# A helical minibinder against a Thermotogae polymerase beta-like domain protein

A greasy surface bordered by charges poses a double problem: a binder must fit the hydrocarbon closely without burying polar groups that lack partners. This site, on the DNA polymerase beta-like N-terminal domain-containing protein from Thermotogae, offered helical valines, leucine and aromatic rings beside lysines and glutamates. All structures, gains, losses and ties described here were computational estimates, not measurements.

Target sequence: MENRKEKKASKRELSESFILLARLLEILRENPFKIRTYRFAARMIRNLPNETLTVRDIEELGKIKGIGKAIVKKSLEFLEKGEIGKLTEVKASFPDPILKLAIETKLPSKVIAVLWKDYDITTPEGILEFINNFKEVLKITESEKRKIKALFI

Starting binder: VKKFIKRLAKKYAKNDEDSAAEILKKMAKELREYFKENGLNDEDDFNFYLVQAAVGVASLARKRRQQ

Structure prediction before any mutation:
Amino acid sequence: MENRKEKKASKRELSESFILLARLLEILRENPFKIRTYRFAARMIRNLPNETLTVRDIEELGKIKGIGKAIVKKSLEFLEKGEIGKLTEVKASFPDPILKLAIETKLPSKVIAVLWKDYDITTPEGILEFINNFKEVLKITESEKRKIKALFI
Amino acid sequence: VKKFIKRLAKKYAKNDEDSAAEILKKMAKELREYFKENGLNDEDDFNFYLVQAAVGVASLARKRRQQ
């Protein structure tokens, strides 16, 4: 009567995990081909008909041109463990304030990379000072500015 | 272009008189003149270089105040 539960995952959460992975790799200025591949995978996953994904759904995803074995493997890992190991690894390499910006704001990845990689602005105080003084160059809304400020209170 | 952006940031990081908005306008004017003199006209590049200059000003001005 009772069977082992089939492993299932949220389509949205998997797609968002690939979006975040691509964004963090872009901040790191990694291989553009990898970044585009992860973004493509996220889009294909979002377009799947079911909100809950099974192993079969992920195997069918792998039949799409442009979805390779690496994407399928990472998707199965997410199904089993609730996370993509590569994403966890990449997160660990980020200063905490920079990671917060990447996860919780819509600041362009290139801007975050300039802050961190070019000028070593990695503290809450430095980030807030820049945003307060130069938001106009960023073309961000007052709502987004308030969101950034709230992250570091 | 990178050398010009770094020079622009260093120049305006020393500016204690103007507001950040005024500094941004002055940097945008100089960058536009640089683009014209060098045959550059890509607006996405212009906007990104202006961001780079602004971040540079913020970083260098902060470091100068902490001395």

The binder met the site mainly through its third helix, with help from its second. Each candidate was compared with its parent, the best design up to then. Residues numbered above 100 belong to the target, and the rest to the binder unless stated otherwise.

## 1. A20N

A20, on helix 2, rested against target N133 and F134. Introduced into this binder, A20N was a predicted setback for binding. The asparagine hydrogen-bonded to N133, and Q52 gained bonds to D118 and Y119, but V51 lost L138. The new polar contacts may not have repaid the cost of crowding an amide against F134.

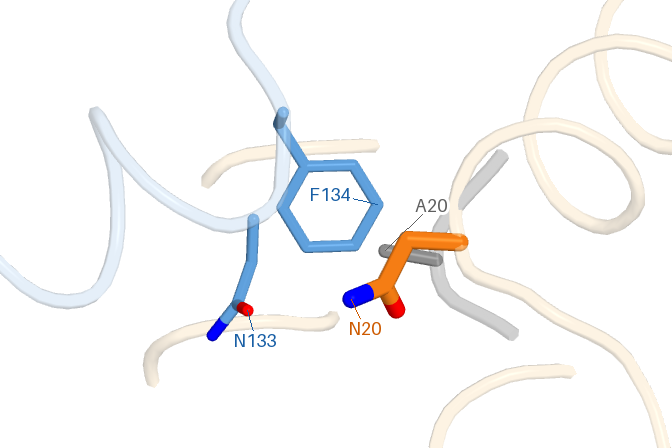
A20N beside target N133 and F134, with the old side chain gray, the new one orange and target residues blue. Dashes in these pictures mark polar contacts in a single prediction; only those that persist from model to model count as bonds in the text.

## 2. V51F and R62F

On helix 3, V51 touched V111, V137 and L138, while R62 lay against E125 and G126 and formed a salt bridge with E129. The predicted effect of V51F with R62F was severe impairment. No reliable complex emerged, so added bulk could not be separated from lost charge as the cause.

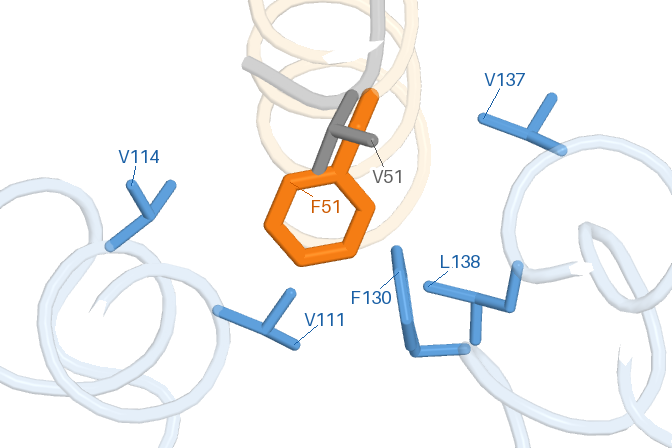
V51F among target V111, V114, F130, V137 and L138.

## 3. F48Y and Q52M

F48 covered K110 and V114, and Q52 also touched V114. As a result of F48Y and Q52M, predicted affinity decreased. Y48 hydrogen-bonded to the target's R29 and M52 reached Y119, while V51 lost L138. The contacts did not clearly explain the decline or assign it to either mutation.

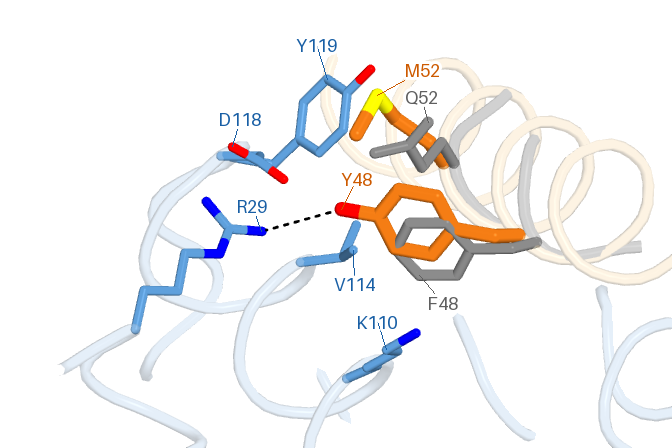
F48Y and Q52M with target R29, K110, V114, D118 and Y119.

## 4. A58Y

A58 sat against the rings of F130 and F134. In this parent, A58Y was a neutral change for computed binding and was not kept. The tyrosine additionally reached I121, G126 and E129, hydrogen-bonding to E129 and the G126 backbone. However, V51 lost L138, S59 lost I121 and R62 lost E125, which perhaps cancelled the benefit.

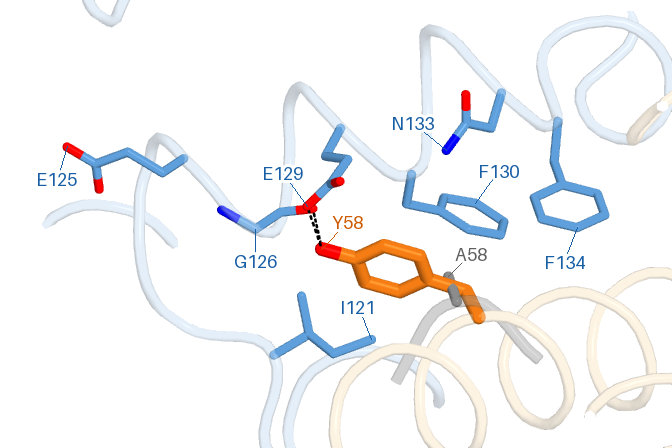
A58Y with target I121, G126, E129, F130 and F134.

## 5. A20M and Q52M

A20 faced N133 and F134, and Q52 met V114. Methionine at both positions brought a probable large impairment in the model, leaving no dependable binding geometry. Q52M had allowed a complex in candidate 3, so suspicion fell on the longer side chain at 20.

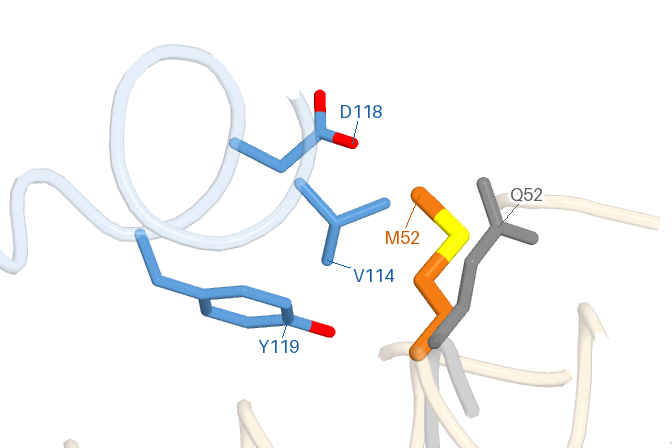
Q52M near target V114, D118 and Y119.

## 6. A21E and R65K

A21 had no lasting contact with the target, whereas R65 paired with E129. With A21E and R65K, expected affinity fell. E21 stayed out of the interface, K65 only grazed E129, and R62 lost E125. Lysine's shorter reach may have weakened the charge pairing, though A21E could also have contributed.

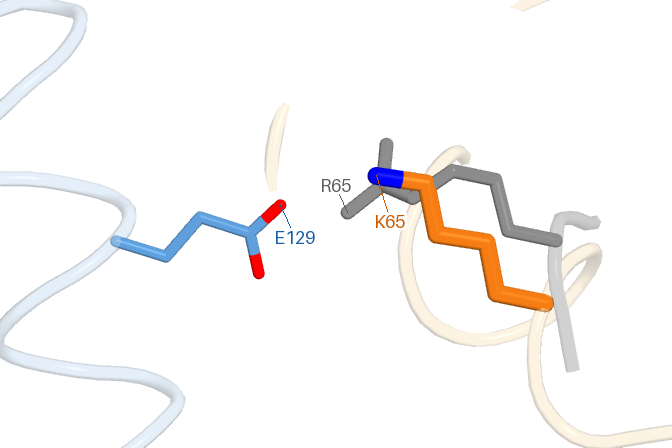
R65K and target E129.

## 7. A20V, V55I and R62S

A20 adjoined N133 and F134, V55 nestled among V114, L115, Y119 and F130, and R62 paired with E129. Introduced together, A20V, V55I and R62S were a major predicted setback. The complex could not be placed reliably. Positions 20 and 62 had both featured in earlier collapses, but no single mutation could be blamed.

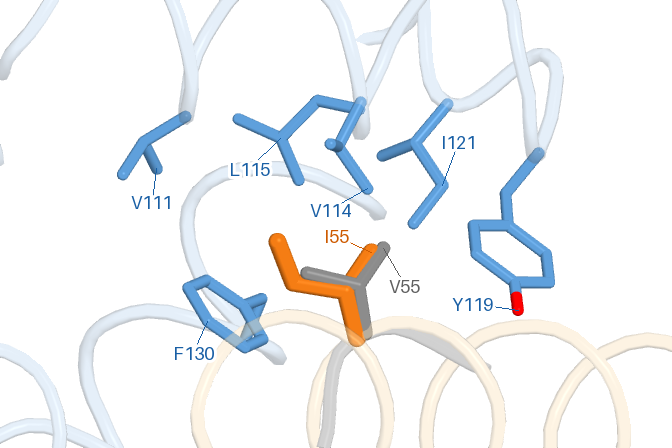
V55I among target V114, L115, Y119 and F130.

## 8. V51F and A61R

V51 contacted V111, V137 and L138, while A61 stood clear of the target. V51F with A61R was a probable wash for predicted binding, and the parent stayed. F51 added V114 and F130, and R61 found no partner, while A58, S59 and R62 each gave up some packing. The ring evidently could fit, making R62F the likelier problem in candidate 2.

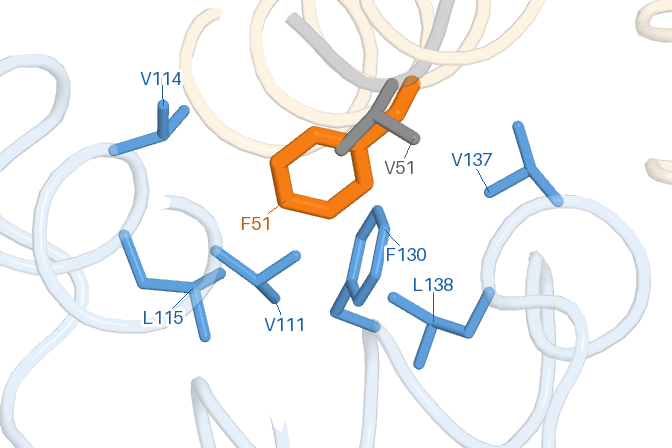
V51F with target V111, V114, L115, F130, V137 and L138.

## 9. A20M and L24Y

On helix 2, A20 touched N133 and F134, and L24 touched V137. After A20M and L24Y, predicted affinity dropped sharply, and no trustworthy arrangement remained. Larger side chains may have pushed this helix away from the target, consistent with the earlier A20M result.

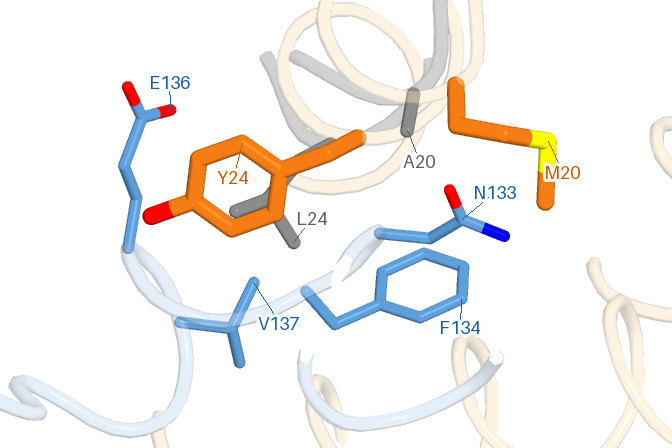
L24Y and A20M facing target N133, F134, E136 and V137.

## 10. A58G and R62K

A58 met F130 and F134, and R62 paired with E129. A58G with R62K was a large setback for modelled binding, and the docking became uncertain. Glycine removes a methyl group and tends to loosen helices, while lysine keeps arginine's charge but not its shape. Either could have mattered.

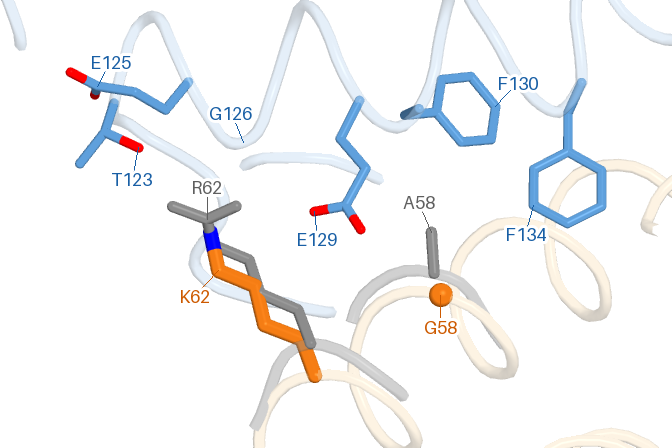
R62K and A58G near target E125, G126, E129, F130 and F134.

## 11. L24N and R62A

L24 leaned on V137, and R62 spanned E125, G126 and E129. The prediction for L24N with R62A was severe impairment, with no credible bound position. A hydrophobic contact had turned polar and a long charged side chain had gone. Every R62 replacement had now accompanied a collapse, although always alongside other mutations.

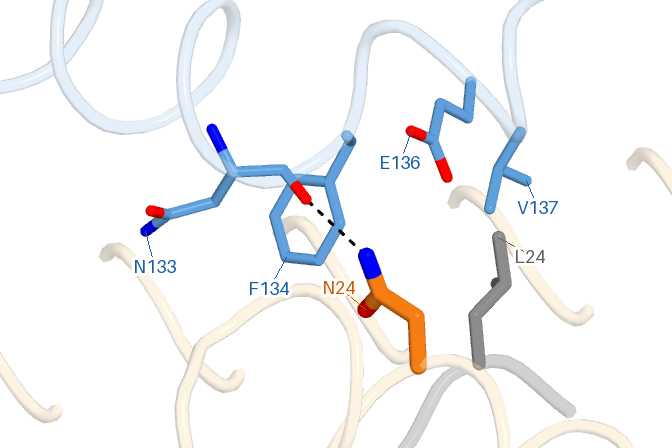
L24N near target N133, F134, E136 and V137.

## 12. V55I

V55 occupied the hollow lined by V114, L115, Y119 and F130. As a result of V55I, predicted affinity increased, and this candidate became the parent. Isoleucine touched the same residues, so its extra carbon probably filled the space more snugly. That also pointed to A20V or R62S as the trouble in candidate 7.

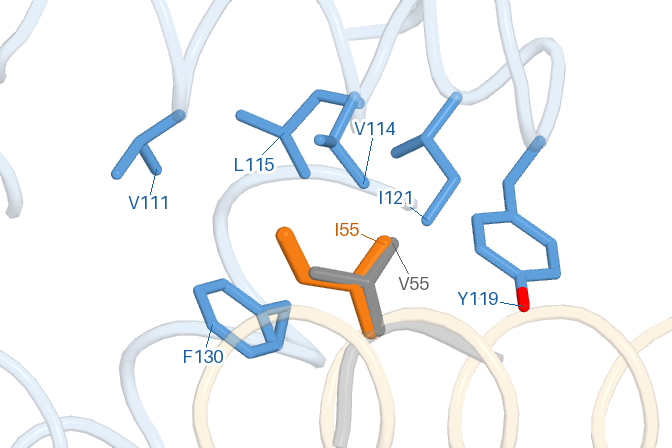
V55I with target V111, V114, L115, Y119, I121 and F130.

## 13. L24V and A58E

In this parent L24 touched F134 and V137, and A58 touched F130 and F134. Introduced here, L24V and A58E were a predicted setback. V24 kept its partners, while E58 hydrogen-bonded to N133 but lay close to E129. Repulsion between the carboxylates was a plausible cause, though the shorter valine may have shared the blame.

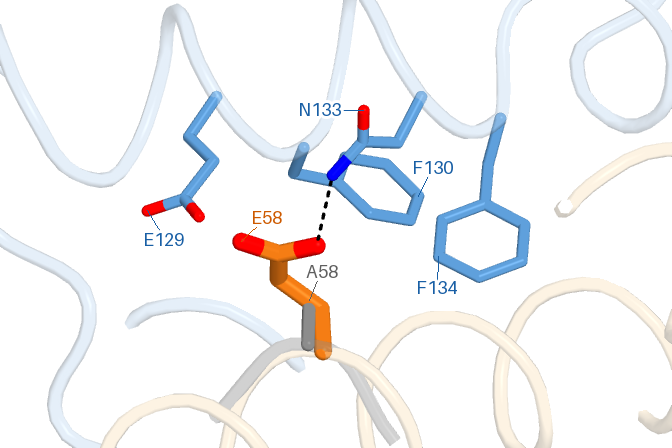
A58E beside target E129, F130, N133 and F134.

## 14. Q52V, A58Y and S59A

Q52 touched V114, A58 met F130 and F134, and S59 lay against Y119 and I121, hydrogen-bonding to the Y119 backbone. Q52V, A58Y and S59A together gave a probable improvement in computed binding and were carried forward.

V52 retained V114, and A59 retained only its packing with Y119. Y58 again bonded to E129 and the G126 backbone, A54 gained F130, and R62 lost its salt bridge. Since A58Y alone had been neutral, the smaller side chains at 52 and 59, or the inherited I55, may have let the ring seat better.

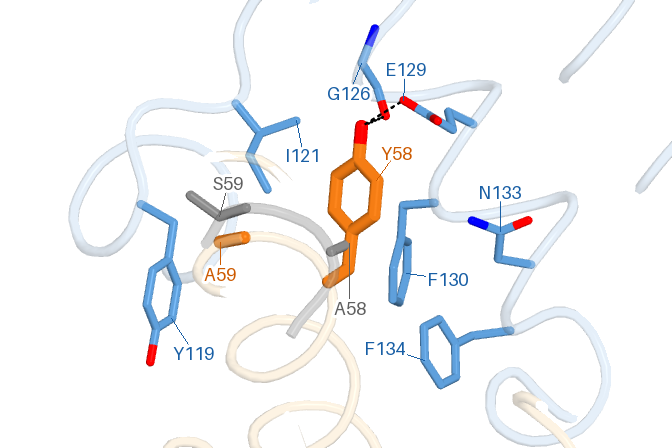
A58Y and S59A with target Y119, I121, G126, E129, F130 and F134.

## 15. N47R, I55V and R65K

N47 touched K139, I55 filled the hollow by L115 and F130, and R65 paired with E129. With N47R, I55V and R65K, expected affinity decreased steeply. R47 brought positive charge close to K139, V55 undid an earlier gain, K65 no longer held E129, and V57 lost F134. All three mutations plausibly contributed.

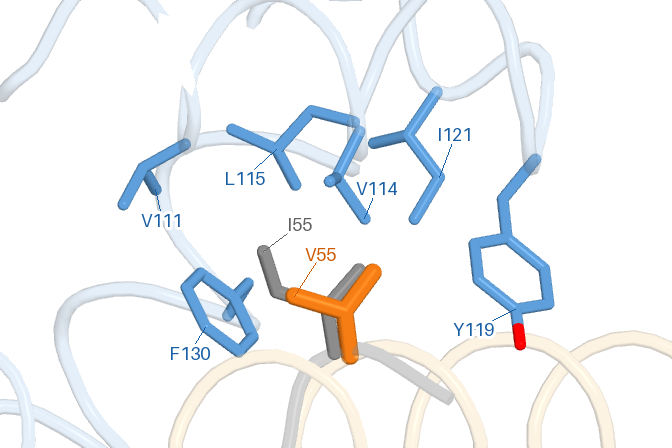
I55V among target V114, L115, Y119 and F130.

## 16. L24Y and F48H

L24 contacted F134 and V137, while F48 contacted K110 and V111. L24Y with F48H was a major setback for predicted binding. Y24 kept only V137 and H48 only K110, and A20, L50 and A54 lost contacts, though A54 picked up V137. These more polar rings seemed to disturb packing beyond their own positions.

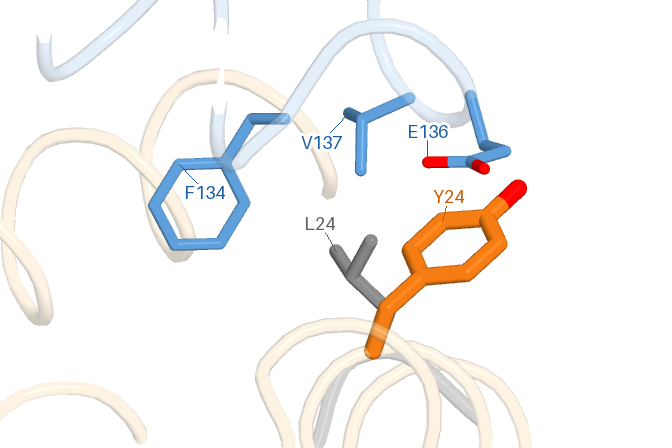
L24Y near target F134, E136 and V137.

## 17. N47H and L60F

N47 rested against K139, and L60 made no consistent target contact. N47H with L60F was a probable improvement in predicted binding, and both were kept. H47 stayed beside K139 and hydrogen-bonded to the V137 backbone, while F60 reached Y119. The pair apparently extended the interface at both edges, but their separate shares were unknown.

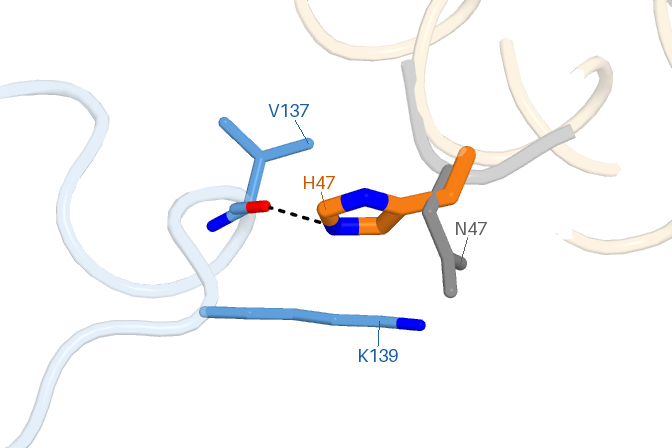
N47H with target V137 and K139.

## 18. K6R and V51I

K6, on helix 1, lay away from the interface, and V51 touched V111 and V137. After K6R and V51I, computed affinity held, and the parent was retained. R6 remained uninvolved, while I51 regained L138. As with phenylalanine, extra bulk at 51 brought no evident benefit.

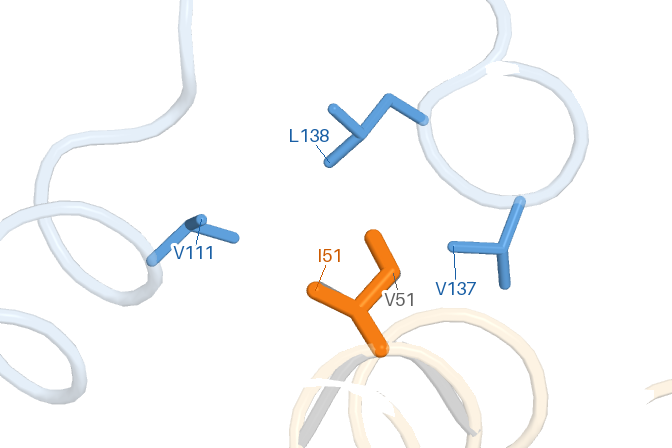
V51I with target V111, V137 and L138.

## The best design and what the site favored

Candidate 17 was the best overall, carrying N47H, Q52V, V55I, A58Y, S59A and L60F. Its interface was modelled with confidence, and its predicted binding was far better than the starting binder's.

Final binder: VKKFIKRLAKKYAKNDEDSAAEILKKMAKELREYFKENGLNDEDDFHFYLVVAAIGVYAFARKRRQQ

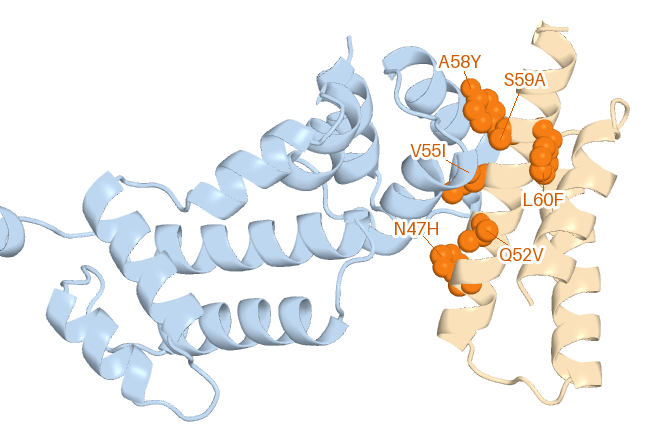
The final complex, with the target pale blue, the binder pale orange and side chains that differ from the start as orange spheres.

The predictions favored a hydrophobic face on helix 3, covering target V111, V114, L115, Y119, F130, F134 and V137. Isoleucine at 55 was the only gain isolated to a single mutation. F48, L50, A54 and V57 supplied surrounding packing, and position 51 tolerated several hydrophobic sizes. Y58 was favored together with V52 and A59, its ring against the phenylalanines and its hydroxyl suited to G126 and E129.

At the edges, the models preferred H47 by the V137 backbone paired with F60 by Y119, and arginine at 65 for E129. R62 looked worth keeping even after its salt bridge disappeared. On helix 2, they favored small A20 and aliphatic L24.

On evidence mostly from combined mutations, the predictions argued against enlarging 20, replacing L24 or F48 with more polar residues, putting glycine at 58, and placing like charges beside E129 or K139. Extra hydrogen bonds alone did not ensure better predicted binding.